# Designing a minibinder against a Gp49 family protein

The target is a Gp49 family protein from Pasteurellaceae.

Target sequence: MDLLQIDKLTTEYLNRLVMKTDYIHQGMLTICTITLCNGFQVVGTSACISDKNFNEKIGEDIAYKNAFEKLWELEGYLLKQRRYEAAKGAVRLRNGNAAEVVYQSPFGKLLVIEHNGDELPAAHWHNADGSFHKDENHQIIEHELDIVAGLE

Starting binder sequence: ERERERERAREIERIIPGLELRSRASNGRVVVDRLVRDPNGRILLRLRANGYTFHIVIVDGVVVSATVRAPQ

Here is the predicted structure of the unmutated complex.
Amino acid sequence: MDLLQIDKLTTEYLNRLVMKTDYIHQGMLTICTITLCNGFQVVGTSACISDKNFNEKIGEDIAYKNAFEKLWELEGYLLKQRRYEAAKGAVRLRNGNAAEVVYQSPFGKLLVIEHNGDELPAAHWHNADGSFHKDENHQIIEHELDIVAGLE
Amino acid sequence: ERERERERAREIERIIPGLELRSRASNGRVVVDRLVRDPNGRILLRLRANGYTFHIVIVDGVVVSATVRAPQ
């Protein structure tokens, strides 16, 4: 999913993150585990106070709802962080790597830090429009390092 | 105090274009020797370009400190 495509959270979006749901019943306790597509797991529980009101389906629905509320919190934090980073210069390169514009010079260049998966990131200068390379006629020569999203 | 601030600003104005200039030998690429982001949001960078070593501190997109060391 592109870092900059999400404007707000919806139940529809969050439902797409769910890979599977598992339930465990221990007496009147119901435990729901939601496994997300990235492998992360959240847990919700429900407990019935007495046997007279026990219903496995209702217990599962409540446990699921409680687990799903944790998704709202996690993805809410992530969305806020993504927006904060976008305001701080976070961009995406044509090669798919996340990057950050950390400085824009008065002479019209951008200093960009590329997160390429290595222990230390790469750094490079870009033109003000985000392109990496231009020909002698100032036409963009398409390059894997071009900024393709997030540039103001 | 204010004189030291003006001296730092002038030094940054000399050093940062020098980093860009030195990077041209590598087609705009700069080697990162160290990157640290502290809890206050400062970015501390140790960079190399064409043998020169640069120490740069950036806060909110503004270079607030810069030094350079020539190749040995």
């Amino acid at each position: 999913m592109d870092l900059l495509q999400i404007d707000k959270l919806t139940t529809e979006y969050l439902n797409r993150l769910v890979m599977k749901t598992d339930y465990i019943h221990q007496g009147m306790l119901t435990i729901c585990t939601i496994t997300l597509c990235n492998g992360f797991q959240v847990v919700g529980t429900s407990a019935c106070i007495s046997d007279k009101n026990f219903n496995e389906k209702i217990g599962e629905d409540i446990a699921y709802k409680n687990a799903f509320e944790k998704l709202w919190e996690l993805e809410g934090y992530l969305l806020k962080q993504r927006r904060y980073e976008a305001a701080k210069g976070a961009v995406r390169l044509r090669n798919g790597n996340a990057a950050e514009v950390v400085y824009q010079s008065p002479f019209g260049k951008l200093l960009v830090i590329e997160h390429n998966g290595d222990e230390l990131p790469a750094a490079h200068w870009h033109n003000a429009d985000g392109s990496f390379h231009k020909d002698e006629n100032h036409q963009i020569i398409e390059h894997e390092l071009d900024i393709v999203a997030g540039l103001e | 105090e204010r004189e030291r601030e003006r001296e730092r600003a002038r030094e940054i104005e000399r050093i940062i274009p020098g980093l860009e200039l030195r990077s041209r030998a590598s087609n705009g690429r700069v080697v990162v020797d160290r990157l640290v982001r502290d809890p206050n949001g400062r970015i501390l960078l140790r960079l190399r370009a064409n043998g020169y070593t640069f120490h740069i501190v950036i806060v909110d997109g503004v270079v607030v400190s810069a030094t350079v060391r020539a190749p040995q």

Every structure and outcome here is a computed prediction, unconfirmed by experiment.

## Design 1

Problem: Do the binder swaps N27→R and D33→R weaken or strengthen predicted association with the target?

Solution: They weaken it. Like the residues they replace, loop R27 only grazes target F132 and H133, and strand R33 only grazes target L120. Meanwhile, binder helix residues I16 and E20 lose target F107. The starting design remains the running best.

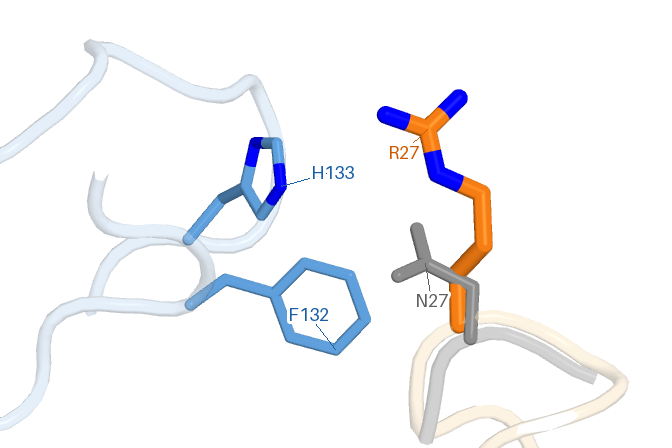
N27→R beside target F132 and H133, with the old side chain gray, the new one orange and target residues blue. Each close-up shows one of several predicted models, with close polar atoms joined by dashes; a bond that most other predictions lack is treated as absent in the text.

## Design 2

Problem: Would I16→Q with V30→I make the binder's predicted binding worse or better?

Solution: Much worse, with no reliable pose. In the running best, I16 rests against target Y103 and F107, while strand residue V30 touches target A123 and hydrogen-bonds to it, backbone to backbone. Polar glutamine may suit the aromatic patch poorly, or isoleucine may crowd the strand pairing.

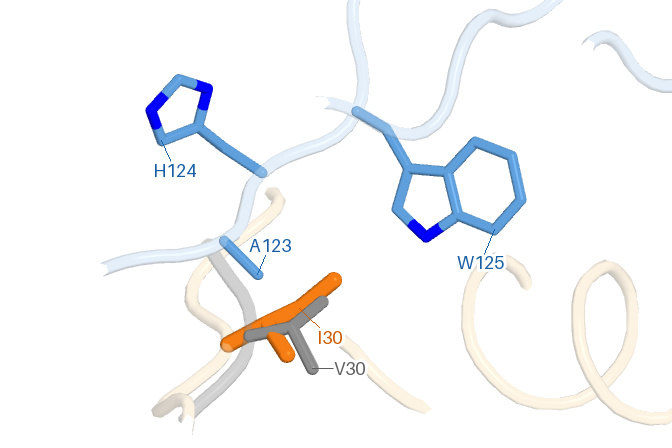
V30→I overlaid on the earlier pose, near target A123, H124 and W125.

## Design 3

Problem: Is predicted binding preserved, improved or reduced following V32→I and G61→R?

Solution: Improved. Strand residue I32 keeps valine's contacts with target P121, A122 and A123, offering slightly more nonpolar surface. Loop G61 hardly reached the target, whereas R61 lies against target V102 and hydrogen-bonds to the backbone of target K88. Binder P39 also gains target Y13. Either swap could be responsible, and both enter the running best.

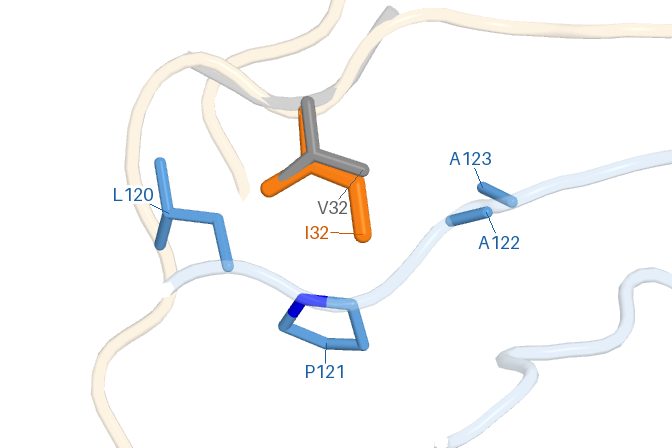
V32→I near target L120, P121, A122 and A123, with the old binder overlaid on the new pose.

## Design 4

Problem: Do L19→F and D60→N weaken or strengthen the modelled association?

Solution: They weaken it greatly. Loop N60 removes a negative charge near target E85, and helix F19 keeps leucine's contact with target W125. However, although binder S23 gains a hydrogen bond to W125, binder I16 loses target F107 and W125, and binder P17 loses F107. The bulkier ring may displace the helix.

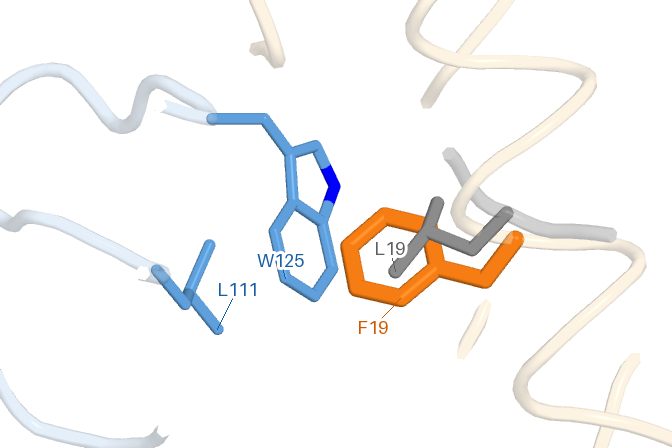
L19→F beside target L111 and W125.

## Design 5

Problem: Would L19→M with D60→T be expected to make binding worse or better?

Solution: Far worse, and the binder cannot be placed with confidence. Threonine also removes the charge near target E85, so suspicion falls on methionine, which may fit target W125 less well than leucine does.

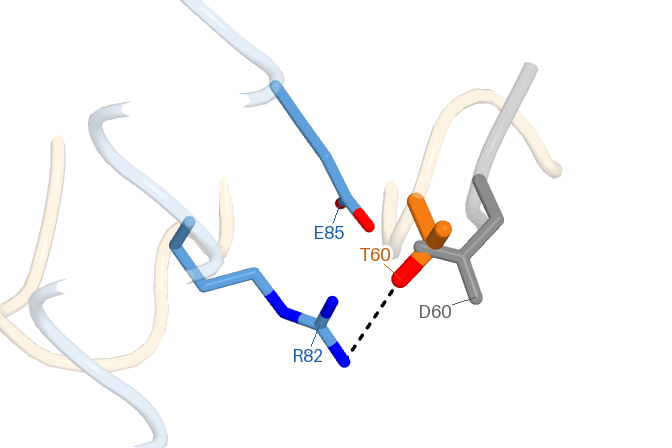
D60→T near target R82 and E85.

## Design 6

Problem: Is predicted binding preserved, improved or reduced after I16→Y and D38→S?

Solution: Sharply reduced, with no dependable pose. In the running best, I16 nestles among target Y103, F107 and W125, where tyrosine may be too large. Strand residue D38 has no consistent target contact, though its swap could matter indirectly.

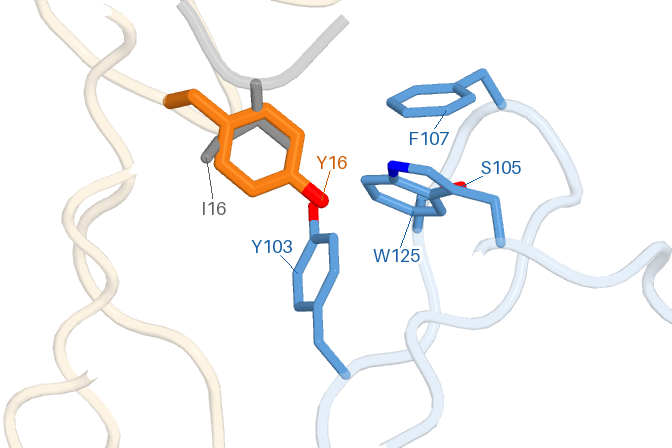
I16→Y overlaid on the earlier pose, near target Y103, S105, F107 and W125.

## Design 7

Problem: Do E20→M and I32→N weaken or strengthen the computed association?

Solution: They weaken it considerably. M20 retains target F107, K109 and W125 and adds S105, but lacks glutamate's charge beside the lysine. N32 trades nonpolar packing for a hydrogen bond to the backbone of target P121, probably a poor exchange. Binder I16 and R29 also lose aromatic partners on the target.

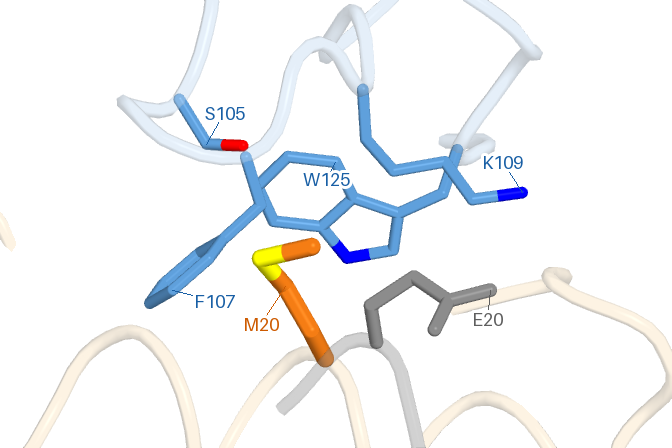
E20→M among target S105, F107, K109 and W125.

## Design 8

Problem: Would E20→V with V30→D make modelled binding worse or better?

Solution: Much worse, and no convincing pose emerges. Valine lacks glutamate's reach and charge near target K109, while aspartate, a poor strand former, would bring a charge against nonpolar target A123. Either could be costly.

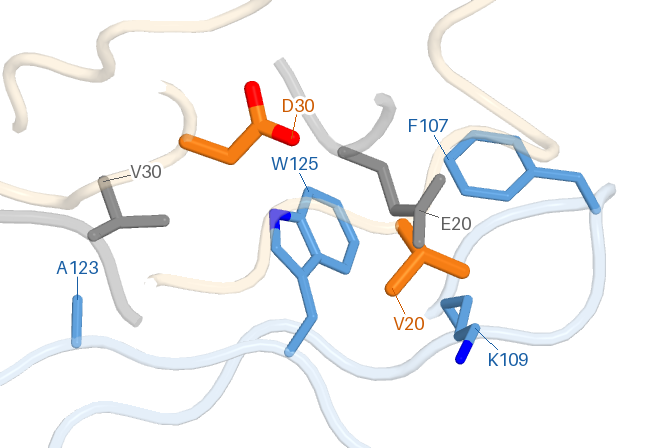
E20→V and V30→D overlaid on the earlier pose, near target F107, K109, A123 and W125.

## Design 9

Problem: Is predicted binding preserved, improved or reduced following V30→E and D60→A?

Solution: Greatly reduced. The binder shifts, and neither new residue holds a lasting target contact. The backbone bond to target A123 disappears, binder I16 loses target F107 and W125, and binder E20 loses target K109. Losing valine's strand pairing plausibly outweighs any charge relief near target E85.

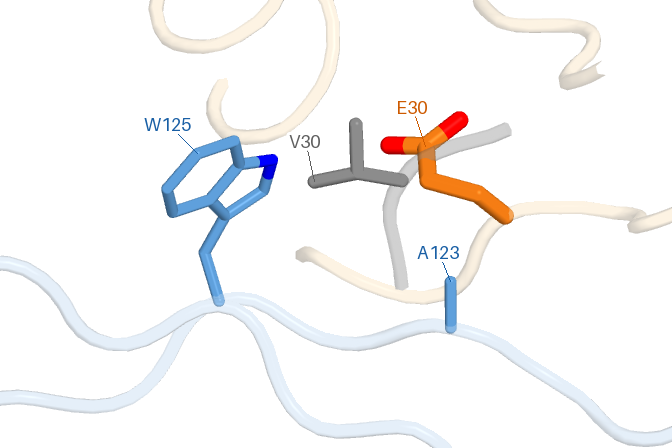
V30→E near target A123 and W125.

## Design 10

Problem: Do N27→D and D60→N weaken or strengthen the predicted association?

Solution: They strengthen it. Where N27 merely brushed target H133, D27 sits against it and forms a hydrogen bond, a natural role for a carboxylate. N60 only skims target E85 but removes the like charge. Their separate contributions are unknown, and both join the running best. The presence of N60 here suggests that L19→F was the liability in Design 4.

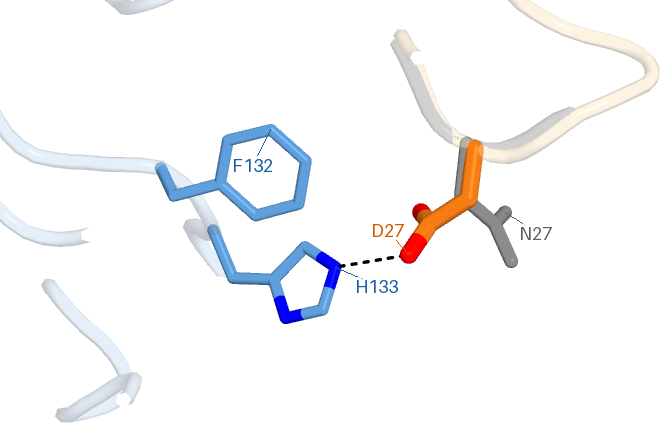
N27→D beside target F132 and H133.

## Design 11

Problem: Would L19→F with V30→P be expected to make binding worse or better?

Solution: Far worse, leaving the pose uncertain. Proline has no backbone amide hydrogen and likely disrupts pairing with target A123. Phenylalanine again adds bulk beside target W125.

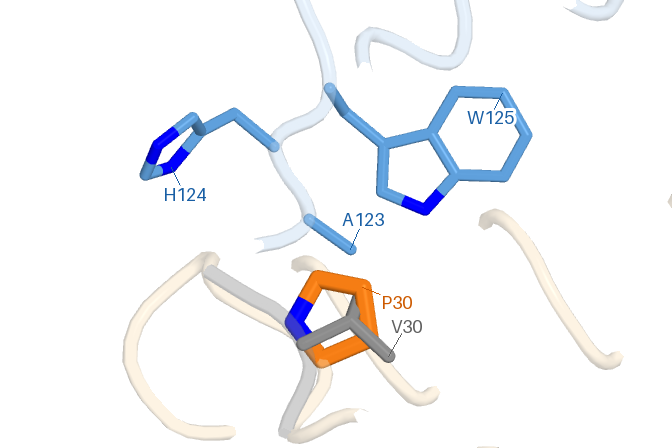
V30→P near target A123, H124 and W125.

## Design 12

Problem: Is computed binding preserved, improved or reduced after G28→F and V30→I?

Solution: Heavily reduced. Loop G28 made a backbone hydrogen bond to target W125, whereas F28 just grazes target F132. I30 touches target A123 and W125 but loses valine's backbone bond. Binder I16 and R29 also lose target F107 and F132, respectively. The pairing may need glycine's flexibility, valine's compactness or both.

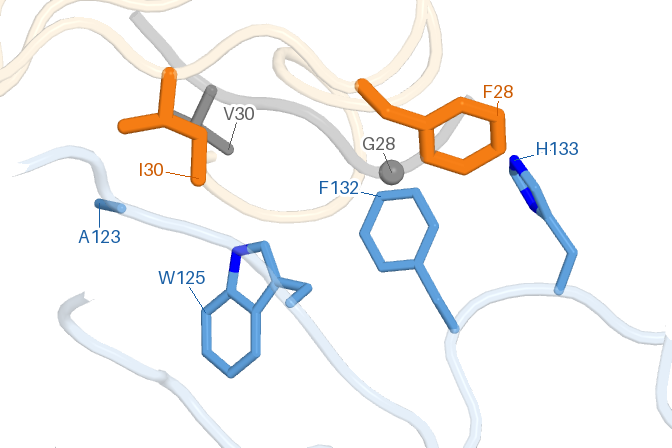
V30→I and G28→F near target A123, W125, F132 and H133.

## Design 13

Problem: Do S23→W and D27→E weaken or strengthen the modelled association?

Solution: They weaken it severely, and no trustworthy pose remains. Helix residue S23 sits just within reach of target W125, perhaps leaving too little room for tryptophan. Glutamate keeps the charge of D27, but its extra length may spoil the hydrogen bond to target H133.

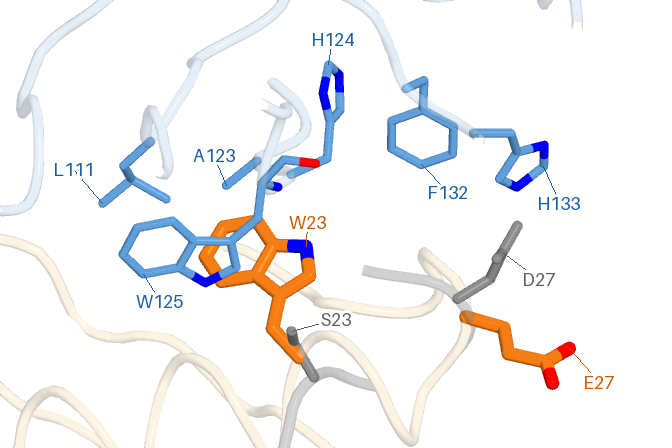
S23→W and D27→E overlaid on the earlier pose, near target L111, A123, H124, W125, F132 and H133.

## Design 14

Problem: Would L19→F with I43→L make predicted binding worse or better?

Solution: Much worse. F19 still meets target W125, and strand residue L43 still meets target V102. Binder E20 and S23 gain hydrogen bonds to target S105 and W125, respectively, yet binder I16 and E20 lose target F107. The echo of Design 4 suggests that F19 disturbs the helix, though L43 may contribute.

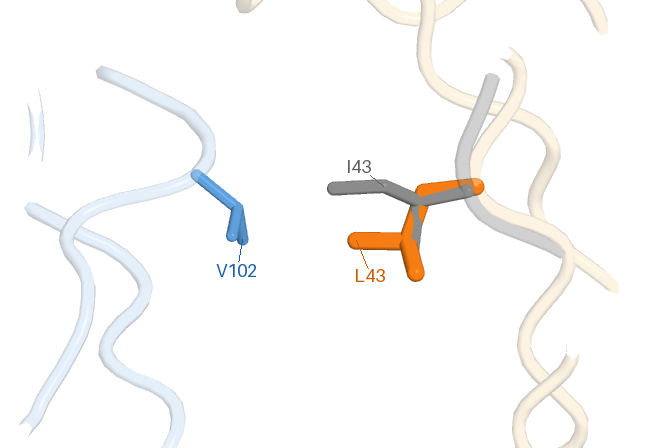
I43→L beside target V102, with the old binder overlaid on the new pose.

## Design 15

Problem: Is predicted binding preserved, improved or reduced following E20→N and V30→P?

Solution: Strongly reduced, without a credible pose. Asparagine is shorter than glutamate and offers target K109 no opposing charge, while proline again threatens the backbone bond to target A123.

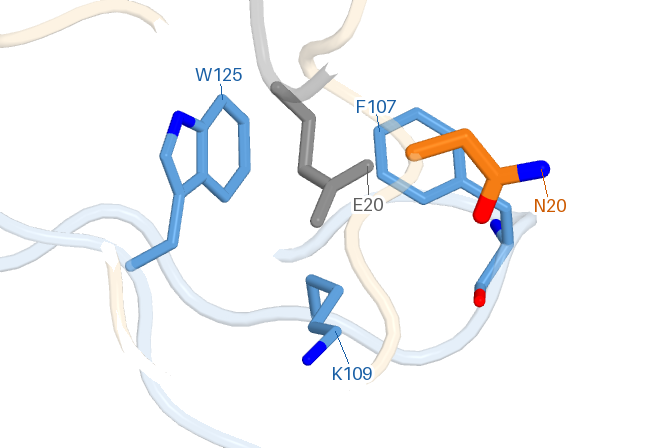
E20→N overlaid on the earlier pose, near target F107, K109 and W125.

## Design 16

Problem: Do I32→S and I58→F weaken or strengthen the computed association?

Solution: They weaken it greatly, and the binder's placement is unresolved. In the running best, I32 covers target I113, P121 and A123, a nonpolar patch that serine probably cannot fill. Strand residue I58 leans on target V102, where phenylalanine may be too bulky.

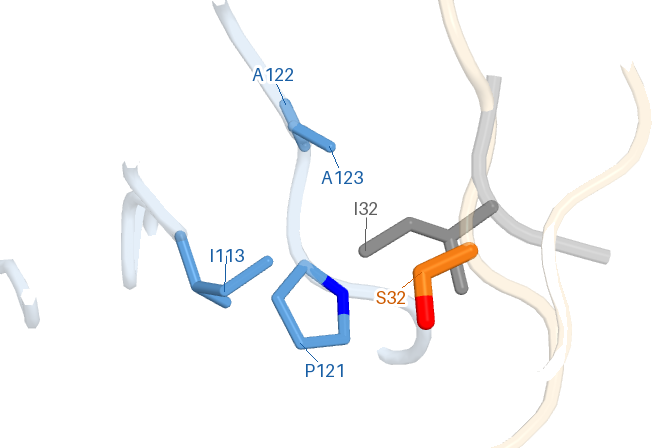
I32→S near target I113, P121, A122 and A123.

## Design 17

Problem: Would S23→V with G28→R make modelled binding worse or better?

Solution: Far worse, again with no reliable pose. Arginine may hinder the loop shape that lets G28 bond to the backbone of target W125. Valine, branched and less suited to helices, may fit poorly beside that same tryptophan.

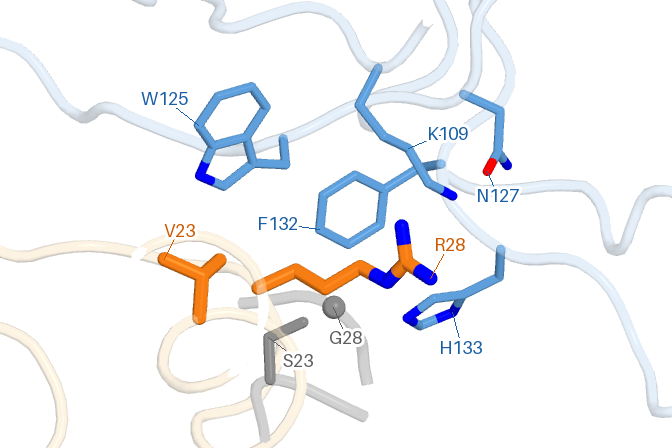
G28→R and S23→V overlaid on the earlier pose, near target K109, W125, N127, F132 and H133.

## What the predictions favor

Design 10 is the best overall, carrying N27→D, V32→I, D60→N and G61→R. Its interface is confidently modelled, and its predicted binding is far better than the starting design's.

Final binder sequence: ERERERERAREIERIIPGLELRSRASDGRVVIDRLVRDPNGRILLRLRANGYTFHIVIVNRVVVSATVRAPQ

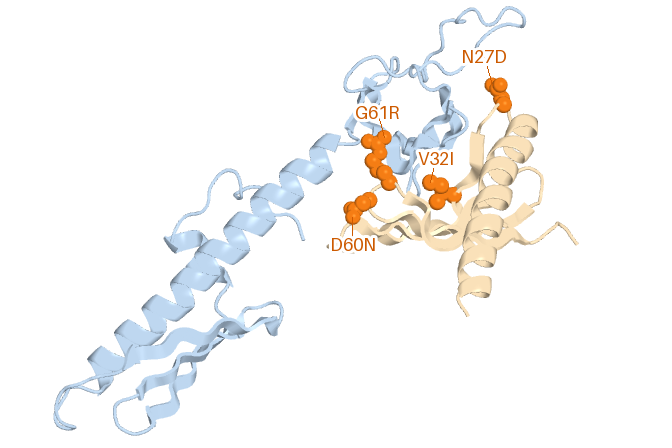
The final complex, with the target pale blue, the binder pale orange and side chains changed from the start as orange spheres.

Because swaps came in pairs, individual preferences are inferences. The predictions favor a helix that sets aliphatic I16 and L19, along with P17, against the target's aromatic patch of Y103, F107 and W125, with acidic E20 beside target K109. They also favor flexible G28 and compact V30, pairing with the backbones of target W125 and A123, and nonpolar I32 over target I113, P121 and A123.

Around this core, the favored binder offers short, acidic D27 to target H133, R29 to target F132, basic R37 to target E100 and neutral N60 near target E85. Its I43, I58 and R61 gather around target V102.

The predictions argue against extra bulk at binder positions 16, 19 and 23, polar residues at 16 and 32, and replacing E20, G28 or V30. New hydrogen bonds appear to be poor compensation when the helix loses its hold on target F107.